A nanobody against an ArsR family regulator, variant by variant

The starting design is a nanobody (VHH) modelled against an ArsR family transcriptional regulator from Roseibium aggregatum. All structures and outcomes here are computed, with nothing measured in the lab.

Target sequence: MDHPADHIFRTLADPTRRRLFEHLCIEGEQTVVALTKRAGVSQPAVSKHLAILKKCGLVSGQIAGRETRYSAQTKALVPLVDWTRRMSGFWESKLDSLEDLLGKMDQ

Starting nanobody: QVQLAETGGGLVQPGGARTLSCAASESLSDIIFMGWYRQAPGKPRELVAEILDEENIIYGDSLKGRFTISRDNAANTVNLQMNNLAPEDTALYYCNALVVGYSGDYDYWGQGTQVTVSS

Here is the predicted structure of the unmutated complex.
């Protein structure tokens, strides 16, 4: 059974792909050339990573003249955010239940 | 484990055409790119073409215009249409598949199919 965030986890497991996505989130719209300057890998490799990110829905590309400008699609992170909130809330709920039980035992 | 099976190699006359086909043994949603590389005797392996989808196709430098790659995700296959073949196209052609997995990206390779253009 595929978890709704499964493809996001797999796509962002690669450190280079994760850094590219983070740069787009922080610095905004970028070209492949601009992203390559900080990537530590070749421009063809950056282009393939961006295509993978785009397939996953984490980035979009728009043609501007002779180049493609890429932007992060942060709404695509919603399944990951939801998963994180559910796990944190589940753990907090278990802690609250234990605190309630311990309080009753003091009586 | 992904296994790639190439078909379509053989002898062809100069100016002729040939279609190479490659089928993956499994229908994996994790297969991102499929494509073709080739290696002539004494030369390094070089990219011929690779495809994610119709909007994301990469061709080798000198091959654009004569070769066309297409992909059938339902059949889990990739095809290479080669037109106007010349002796310099003689090579062992390898199918390739890139998979994004939990342990990182993996490349799978076929055994290769020989294309020989008579001189």
């Amino acid at each position: 059974m595929d978890h709704p965030a499964d493809h996001i986890f797999r796509t962002l497991a690669d450190p280079t792909r994760r850094r590219l996505f983070e740069h787009l989130c922080i610095e905004g719209e970028q070209t492949v050339v601009a992203l390559t300057k900080r990537a530590g890998v070749s421009q063809p490799a950056v282009s393939k990573h961006l295509a993978i990110l785009k397939k996953c829905g984490l980035v979009s590309g728009q043609i501007a003249g002779r180049e493609t400008r890429y932007s992060a699609q942060t709404k695509a992170l919603v399944p990951l955010v939801d998963w994180t909130r559910r796990m944190s809330g589940f753990w907090e709920s278990k802690l609250d239940s234990l605190e309630d039980l311990l309080g009753k035992m003091d009586q | 484990q992904v296994q790639l099976a190439e078909t379509g190699g053989g002898l062809v006359q100069p100016g002729g055409a040939r279609t190479l086909s490659c089928a993956a043994s499994e229908s994996l949603s994790d297969i991102i790119f499929m494509g073709w590389y080739r290696q002539a005797p004494g030369k390094p392996r070089e990219l011929v073409a690779e495809i994610l989808d119709e909007e994301n196709i990469i061709y080798g430098d000198s091959l654009k215009g004569r070769f066309t790659i297409s992909r059938d995700n339902a059949a889990n296959t990739v095809n290479l249409q080669m037109n106007n073949l010349a002796p310099e196209d003689t090579a062992l052609y390898y199918c390739n598949a890139l998979v994004v997995g939990y342990s990182g990206d993996y490349d799978y390779w076929g055994q290769g199919t020989q294309v020989t253009v008579s001189s």

Numbering runs sequentially along each chain, without an antibody scheme. The nanobody sits on a largely helical, basic surface. In CDR1, F33 lies against target K48, A51 and I52. In CDR2, E50 and E55 form salt bridges with target K48 and K54, L52 rests on A51 and K55, and I58 flanks K48. In CDR3, V100 contacts target R10 and I52, Y102 meets D6 and R10, and D105 pairs with R17 close to the like-charged D14.

Each variant is compared with the baseline, the best design up to that point. Mutations always refer to the nanobody.

1. I58K/G101I ranks worse than the starting design. In CDR2, I58 lies against target K48, while G101 in CDR3 only grazes R10. The variant cannot be placed reliably, so its contacts are unknown. Lost packing or a stiffer CDR3 could be responsible, and the baseline stays.

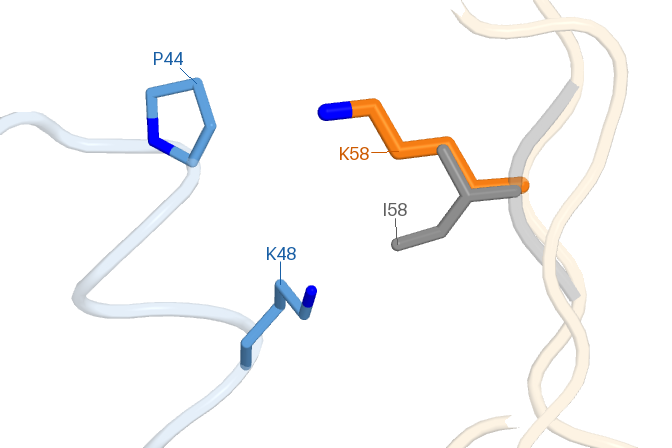
I58K overlaid on the baseline pose near target P44 and K48, with the old side chain gray, the new one orange and target residues blue. The close-ups each come from a single predicted structure, whose polar contacts are dashed; the discussion ignores those that don't recur across predictions.

2. D30N is predicted to be harmless, though no improvement. This CDR1 aspartate has no steady contact, and the asparagine just brushes target R10, while nanobody Y102 picks up target F9. The charge at this edge position seems to matter little. The mutation is not kept.

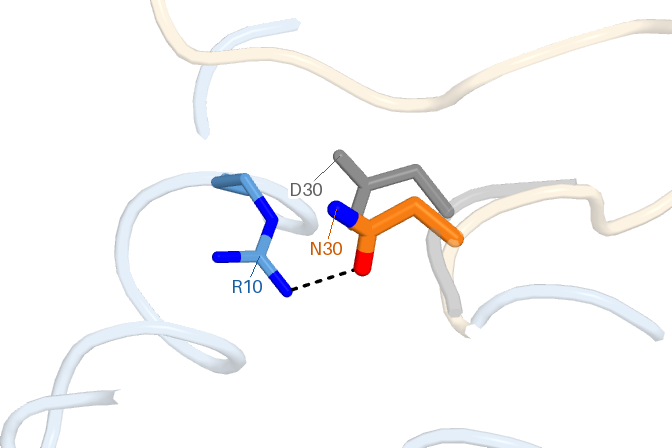
D30N beside target R10.

3. V100L/D105H scores far below the baseline. In CDR3, V100 contacts target R10 and I52 and makes a backbone hydrogen bond to R10, while D105 pairs with R17. No dependable binding mode emerges. Histidine gives up the negative charge that suits arginine, but this variant alone cannot separate the two mutations.

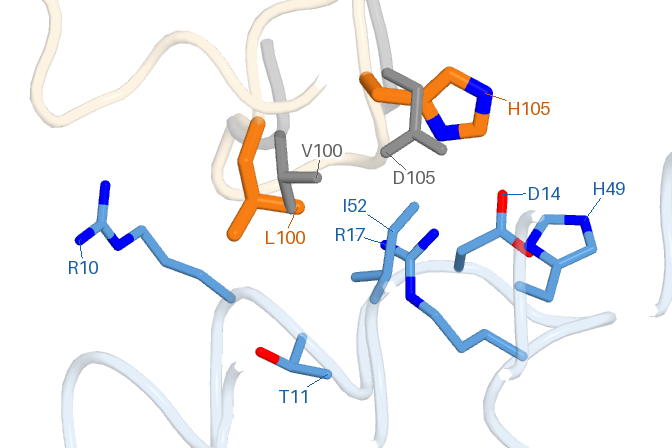
V100L/D105H among target R10, D14, R17 and I52.

4. D30Y/Y102L ranks about level with the baseline and is not adopted. Y30 only skims target R10. In CDR3, L102 gives up tyrosine's hydrogen bond to target D6 but lies against both F9 and R10, and nanobody V100 loses its backbone hydrogen bond. Added nonpolar contact may offset the lost polar ones.

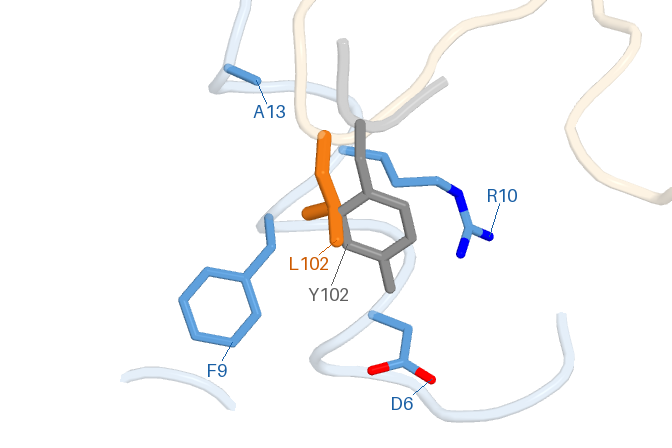
Y102L with target D6, F9, R10 and A13.

5. E50G is expected to be a much weaker binder. E50 in CDR2 both leans on target K48 and forms a salt bridge with it. Glycine can do neither, and the complex no longer settles into a clear arrangement. Because this is a single mutation, the loss can be assigned to position 50.

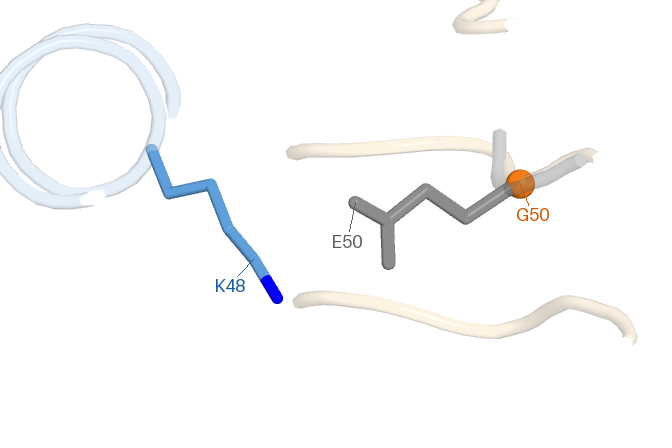
E50G overlaid on the baseline pose beside target K48.

6. L98W/D105V is strongly disfavored by the calculation. L98 in CDR3 makes only glancing contact with target K48 and I52, and D105 supplies the salt bridge to R17. The variant's placement is uncertain. Tryptophan may be too bulky, and valine cannot pair with arginine, so either could contribute.

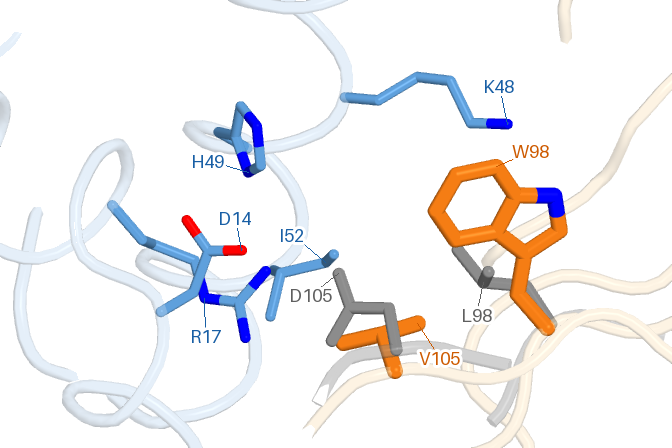
L98W/D105V overlaid on the baseline pose near target D14, R17, K48 and I52.

7. E50Y/Y102R ranks far worse, with no trustworthy model of the complex. Tyrosine removes the acid facing target K48. Arginine replaces a ring that rests on target R10 and hydrogen-bonds to D6, bringing positive charge close to R10. Given variant 5, losing E50 may be enough to explain the result.

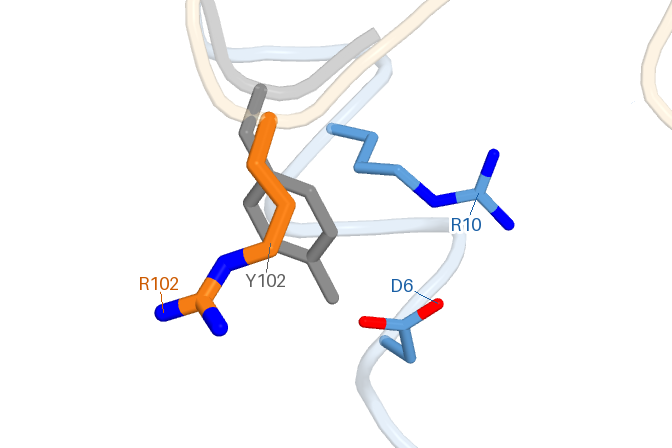
Y102R overlaid on the baseline pose near target D6 and R10.

8. V100Y/D105Q is predicted to be very harmful. A large ring replaces the compact valine lying against target R10 and I52, and a neutral amide replaces the partner of R17. The new contacts cannot be read with confidence, but crowding and the lost salt bridge are both plausible causes.

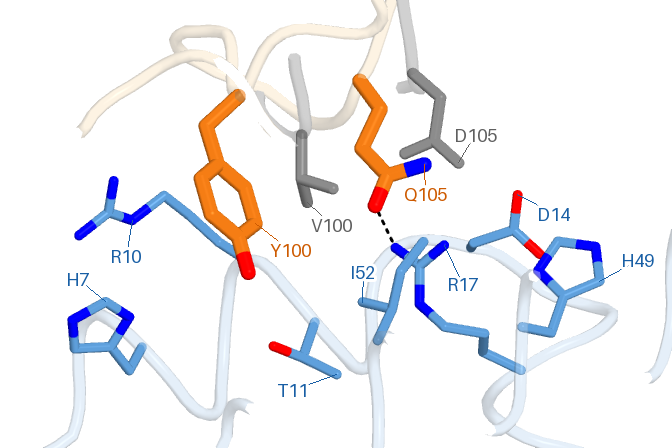
V100Y/D105Q among target R10, T11, R17 and I52.

9. V100R/D105N scores well below the baseline and lacks a reliable fit. Asparagine keeps aspartate's shape without the charge that attracts target R17, while R100 brings a positive group toward target R10. Both shifts seem ill suited to a basic patch. The starting design remains the baseline.

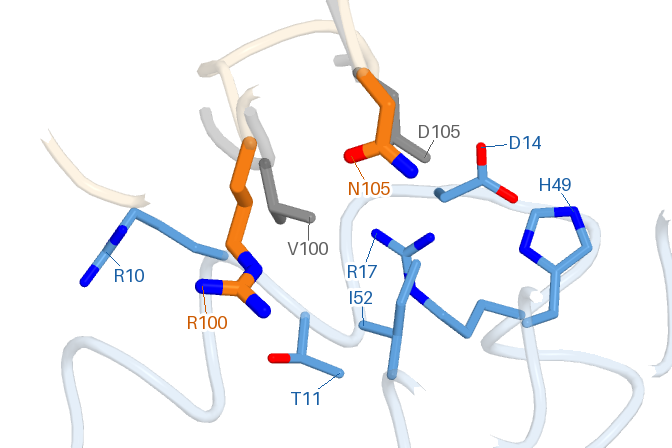
V100R/D105N overlaid on the baseline pose near target R10, R17 and I52.

10. E50D/N56I is neither favored nor disfavored, and is set aside. In CDR2, the shorter D50 loses its packing against target K48 but keeps the salt bridge. I56, like the asparagine, only grazes A51, and nanobody Y102 gains packing against target D6. Read with variant 5, this suggests that charge matters more than length at position 50.

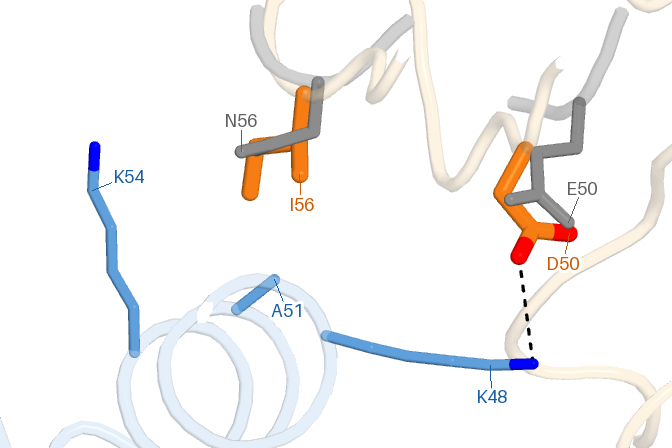
E50D/N56I with target K48, A51 and K54.

11. V100L is expected to be a stronger binder and becomes the baseline. Leucine rests on target T11 in place of valine's contacts with R10 and I52, including the backbone hydrogen bond. Meanwhile nanobody I32 gains target I52, and Y102 packs against D6. The longer side chain may let the loops settle more snugly. This also points to D105H as the likely problem in variant 3.

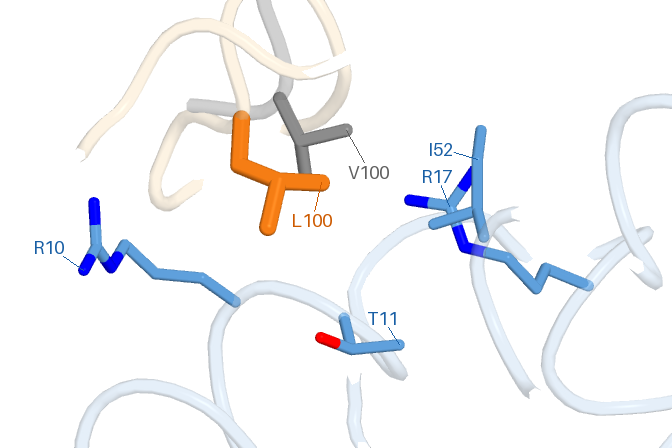
V100L among target R10, T11, R17 and I52.

12. L52A/L100F ranks far worse than the new baseline. Nanobody L52 covers target A51 and K55, and L100 meets T11. Alanine offers much less nonpolar surface, while phenylalanine needs more room. With no convincing placement of the variant, neither explanation can be singled out.

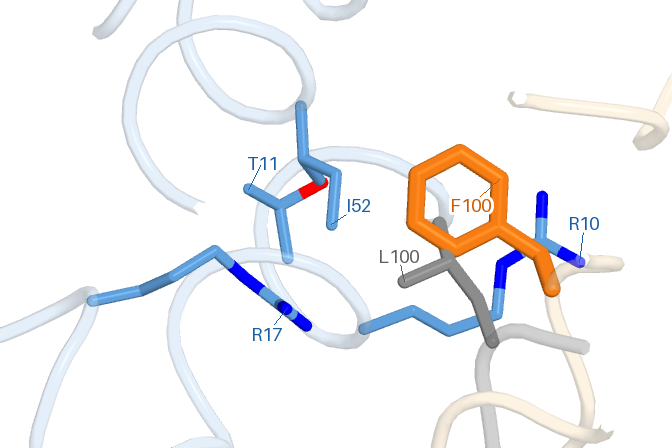
L100F among target R10, T11, R17 and I52.

13. The calculation heavily disfavors E50R/L100Y. Arginine turns the salt bridge with target K48 into a likely repulsion, and tyrosine puts a bulky ring where leucine meets T11. The binding mode becomes uncertain, as in the other variants that remove the acid at position 50.

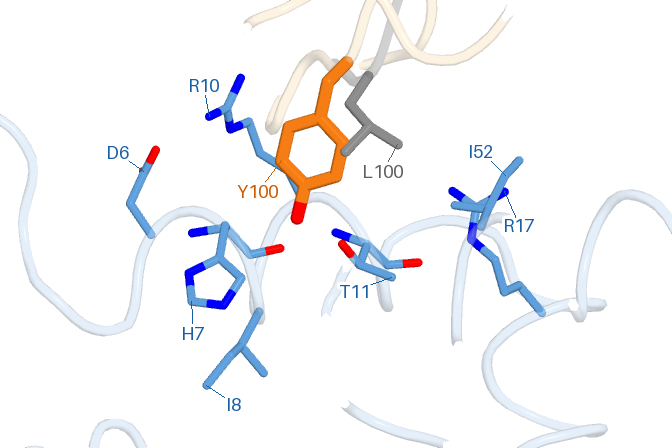
L100Y overlaid on the baseline pose near target R10, T11, R17 and I52.

14. L52I/L100F is expected to be a far weaker binder, without a well-defined complex. Isoleucine keeps leucine's size and nonpolar character over target A51 and K55, though it branches differently. That mild change casts suspicion on the ring replacing L100 near T11, but does not prove it responsible.

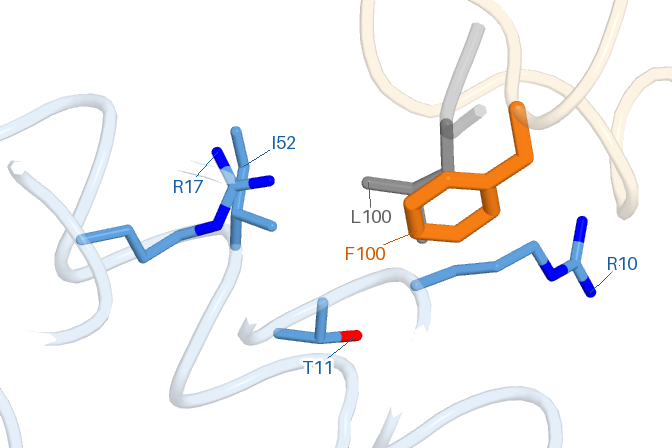
L100F overlaid on the baseline pose near target R10, T11, R17 and I52.

15. N56D/Y102F scores above the baseline, and both mutations are carried forward. In CDR2, D56 keeps asparagine's contact with target A51 and adds a salt bridge to K54. F102 loses the hydrogen bond to target D6 but still lies against D6 and R10, and adds F9. Nanobody L100 also reaches target I52. The new charge pair and the wider nonpolar contact may both help.

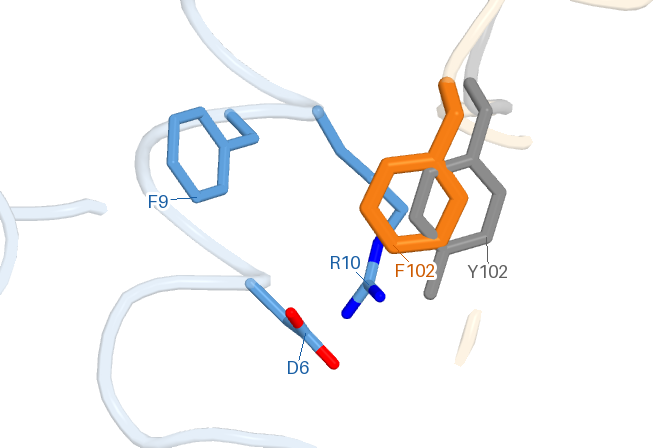
Y102F with target D6, F9 and R10.

16. F33L/L100Y is predicted to be severely harmful. The F33 ring in CDR1 spans target K48, A51 and I52, and L100 now touches I52 too. Shrinking one and enlarging the other could disrupt this shared patch, although the model is too uncertain to show how.

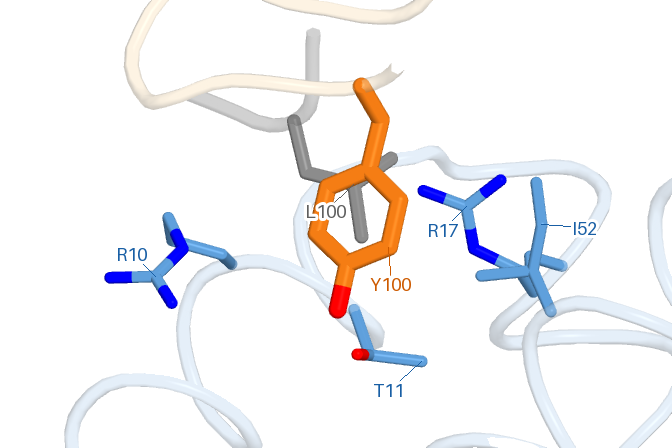
L100Y among target R10, T11, R17 and I52.

17. I32A/I58R ranks better and becomes the baseline. In CDR1, the smaller A32 still contacts target I52. In CDR2, R58 gives up isoleucine's contact with K48 and only brushes P44, while nanobody D53 gains a salt bridge with target K55. The mutated residues' own contacts do not explain the gain, which may come from a small repositioning. Positive charge is evidently tolerable at 58 here, so lysine need not be the cause in variant 1.

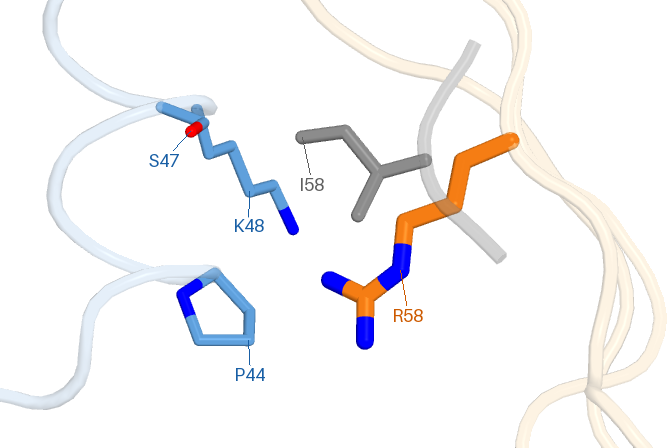
I58R near target P44, S47 and K48.

18. D105G scores far below the baseline. Glycine removes both the CDR3 salt bridge to target R17 and the like-charge encounter with D14, and no stable placement is predicted. This single mutation suggests that the attraction outweighs the repulsion, in keeping with every earlier replacement of D105.

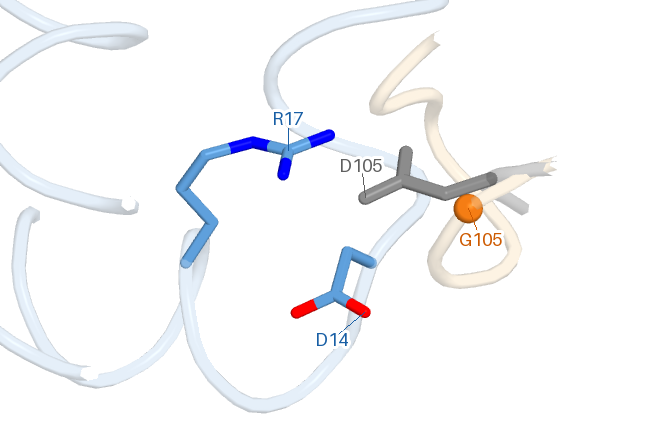
D105G overlaid on the baseline pose near target D14 and R17.

19. L52Q/L100F is strongly disfavored. Glutamine puts a polar group where leucine covers target A51 and K55, and phenylalanine replaces the leucine now lying against R10 and I52. The new contacts are unresolved, so lost nonpolar packing and crowding both remain possible.

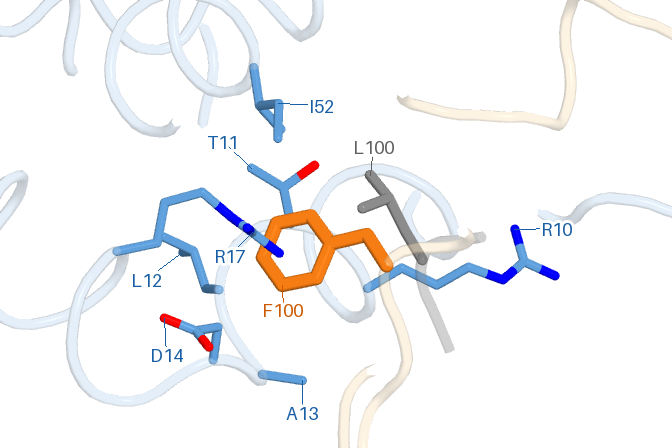
L100F overlaid on the baseline pose near target R10, T11, R17 and I52.

The best design overall is variant 17, carrying I32A/N56D/I58R/V100L/Y102F. It ranks far better than the start, and its predicted interface is moderately confident.

Final nanobody: QVQLAETGGGLVQPGGARTLSCAASESLSDIAFMGWYRQAPGKPRELVAEILDEEDIRYGDSLKGRFTISRDNAANTVNLQMNNLAPEDTALYYCNALVLGFSGDYDYWGQGTQVTVSS

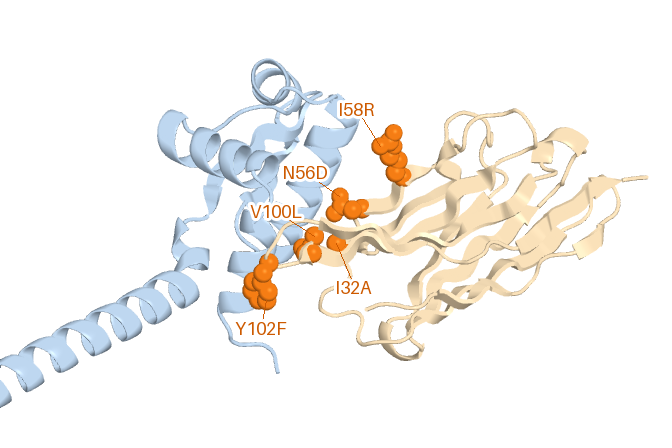
The final complex, with the target pale blue, the nanobody pale orange and side chains that differ from the start as orange spheres.

The predictions favor a binder that meets this target's basic residues with acids and covers the nonpolar surface between them. The clearest requirements are an acid at nanobody position 50 for target K48 and aspartate at 105 for R17, since every variant lacking either ranks far worse. D56 and D53 add salt bridges to target K54 and K55, though neither is tested alone.

For packing, the calculation prefers leucine to valine at nanobody position 100, which ends up against target R10 and I52. Phenylalanine at 102 suits target D6, F9 and R10, and a hydroxyl there appears dispensable. Nanobody F33 over target K48, A51 and I52, and L52 over A51 and K55, look worth keeping, with small A32 beside I52. Positions 30 and 58 seem more permissive.

The predictions argue most clearly against removing the acids at 50 and 105. They also caution against an aromatic ring or arginine at 100 and against replacing F33 or L52, though those changes appear only alongside other mutations.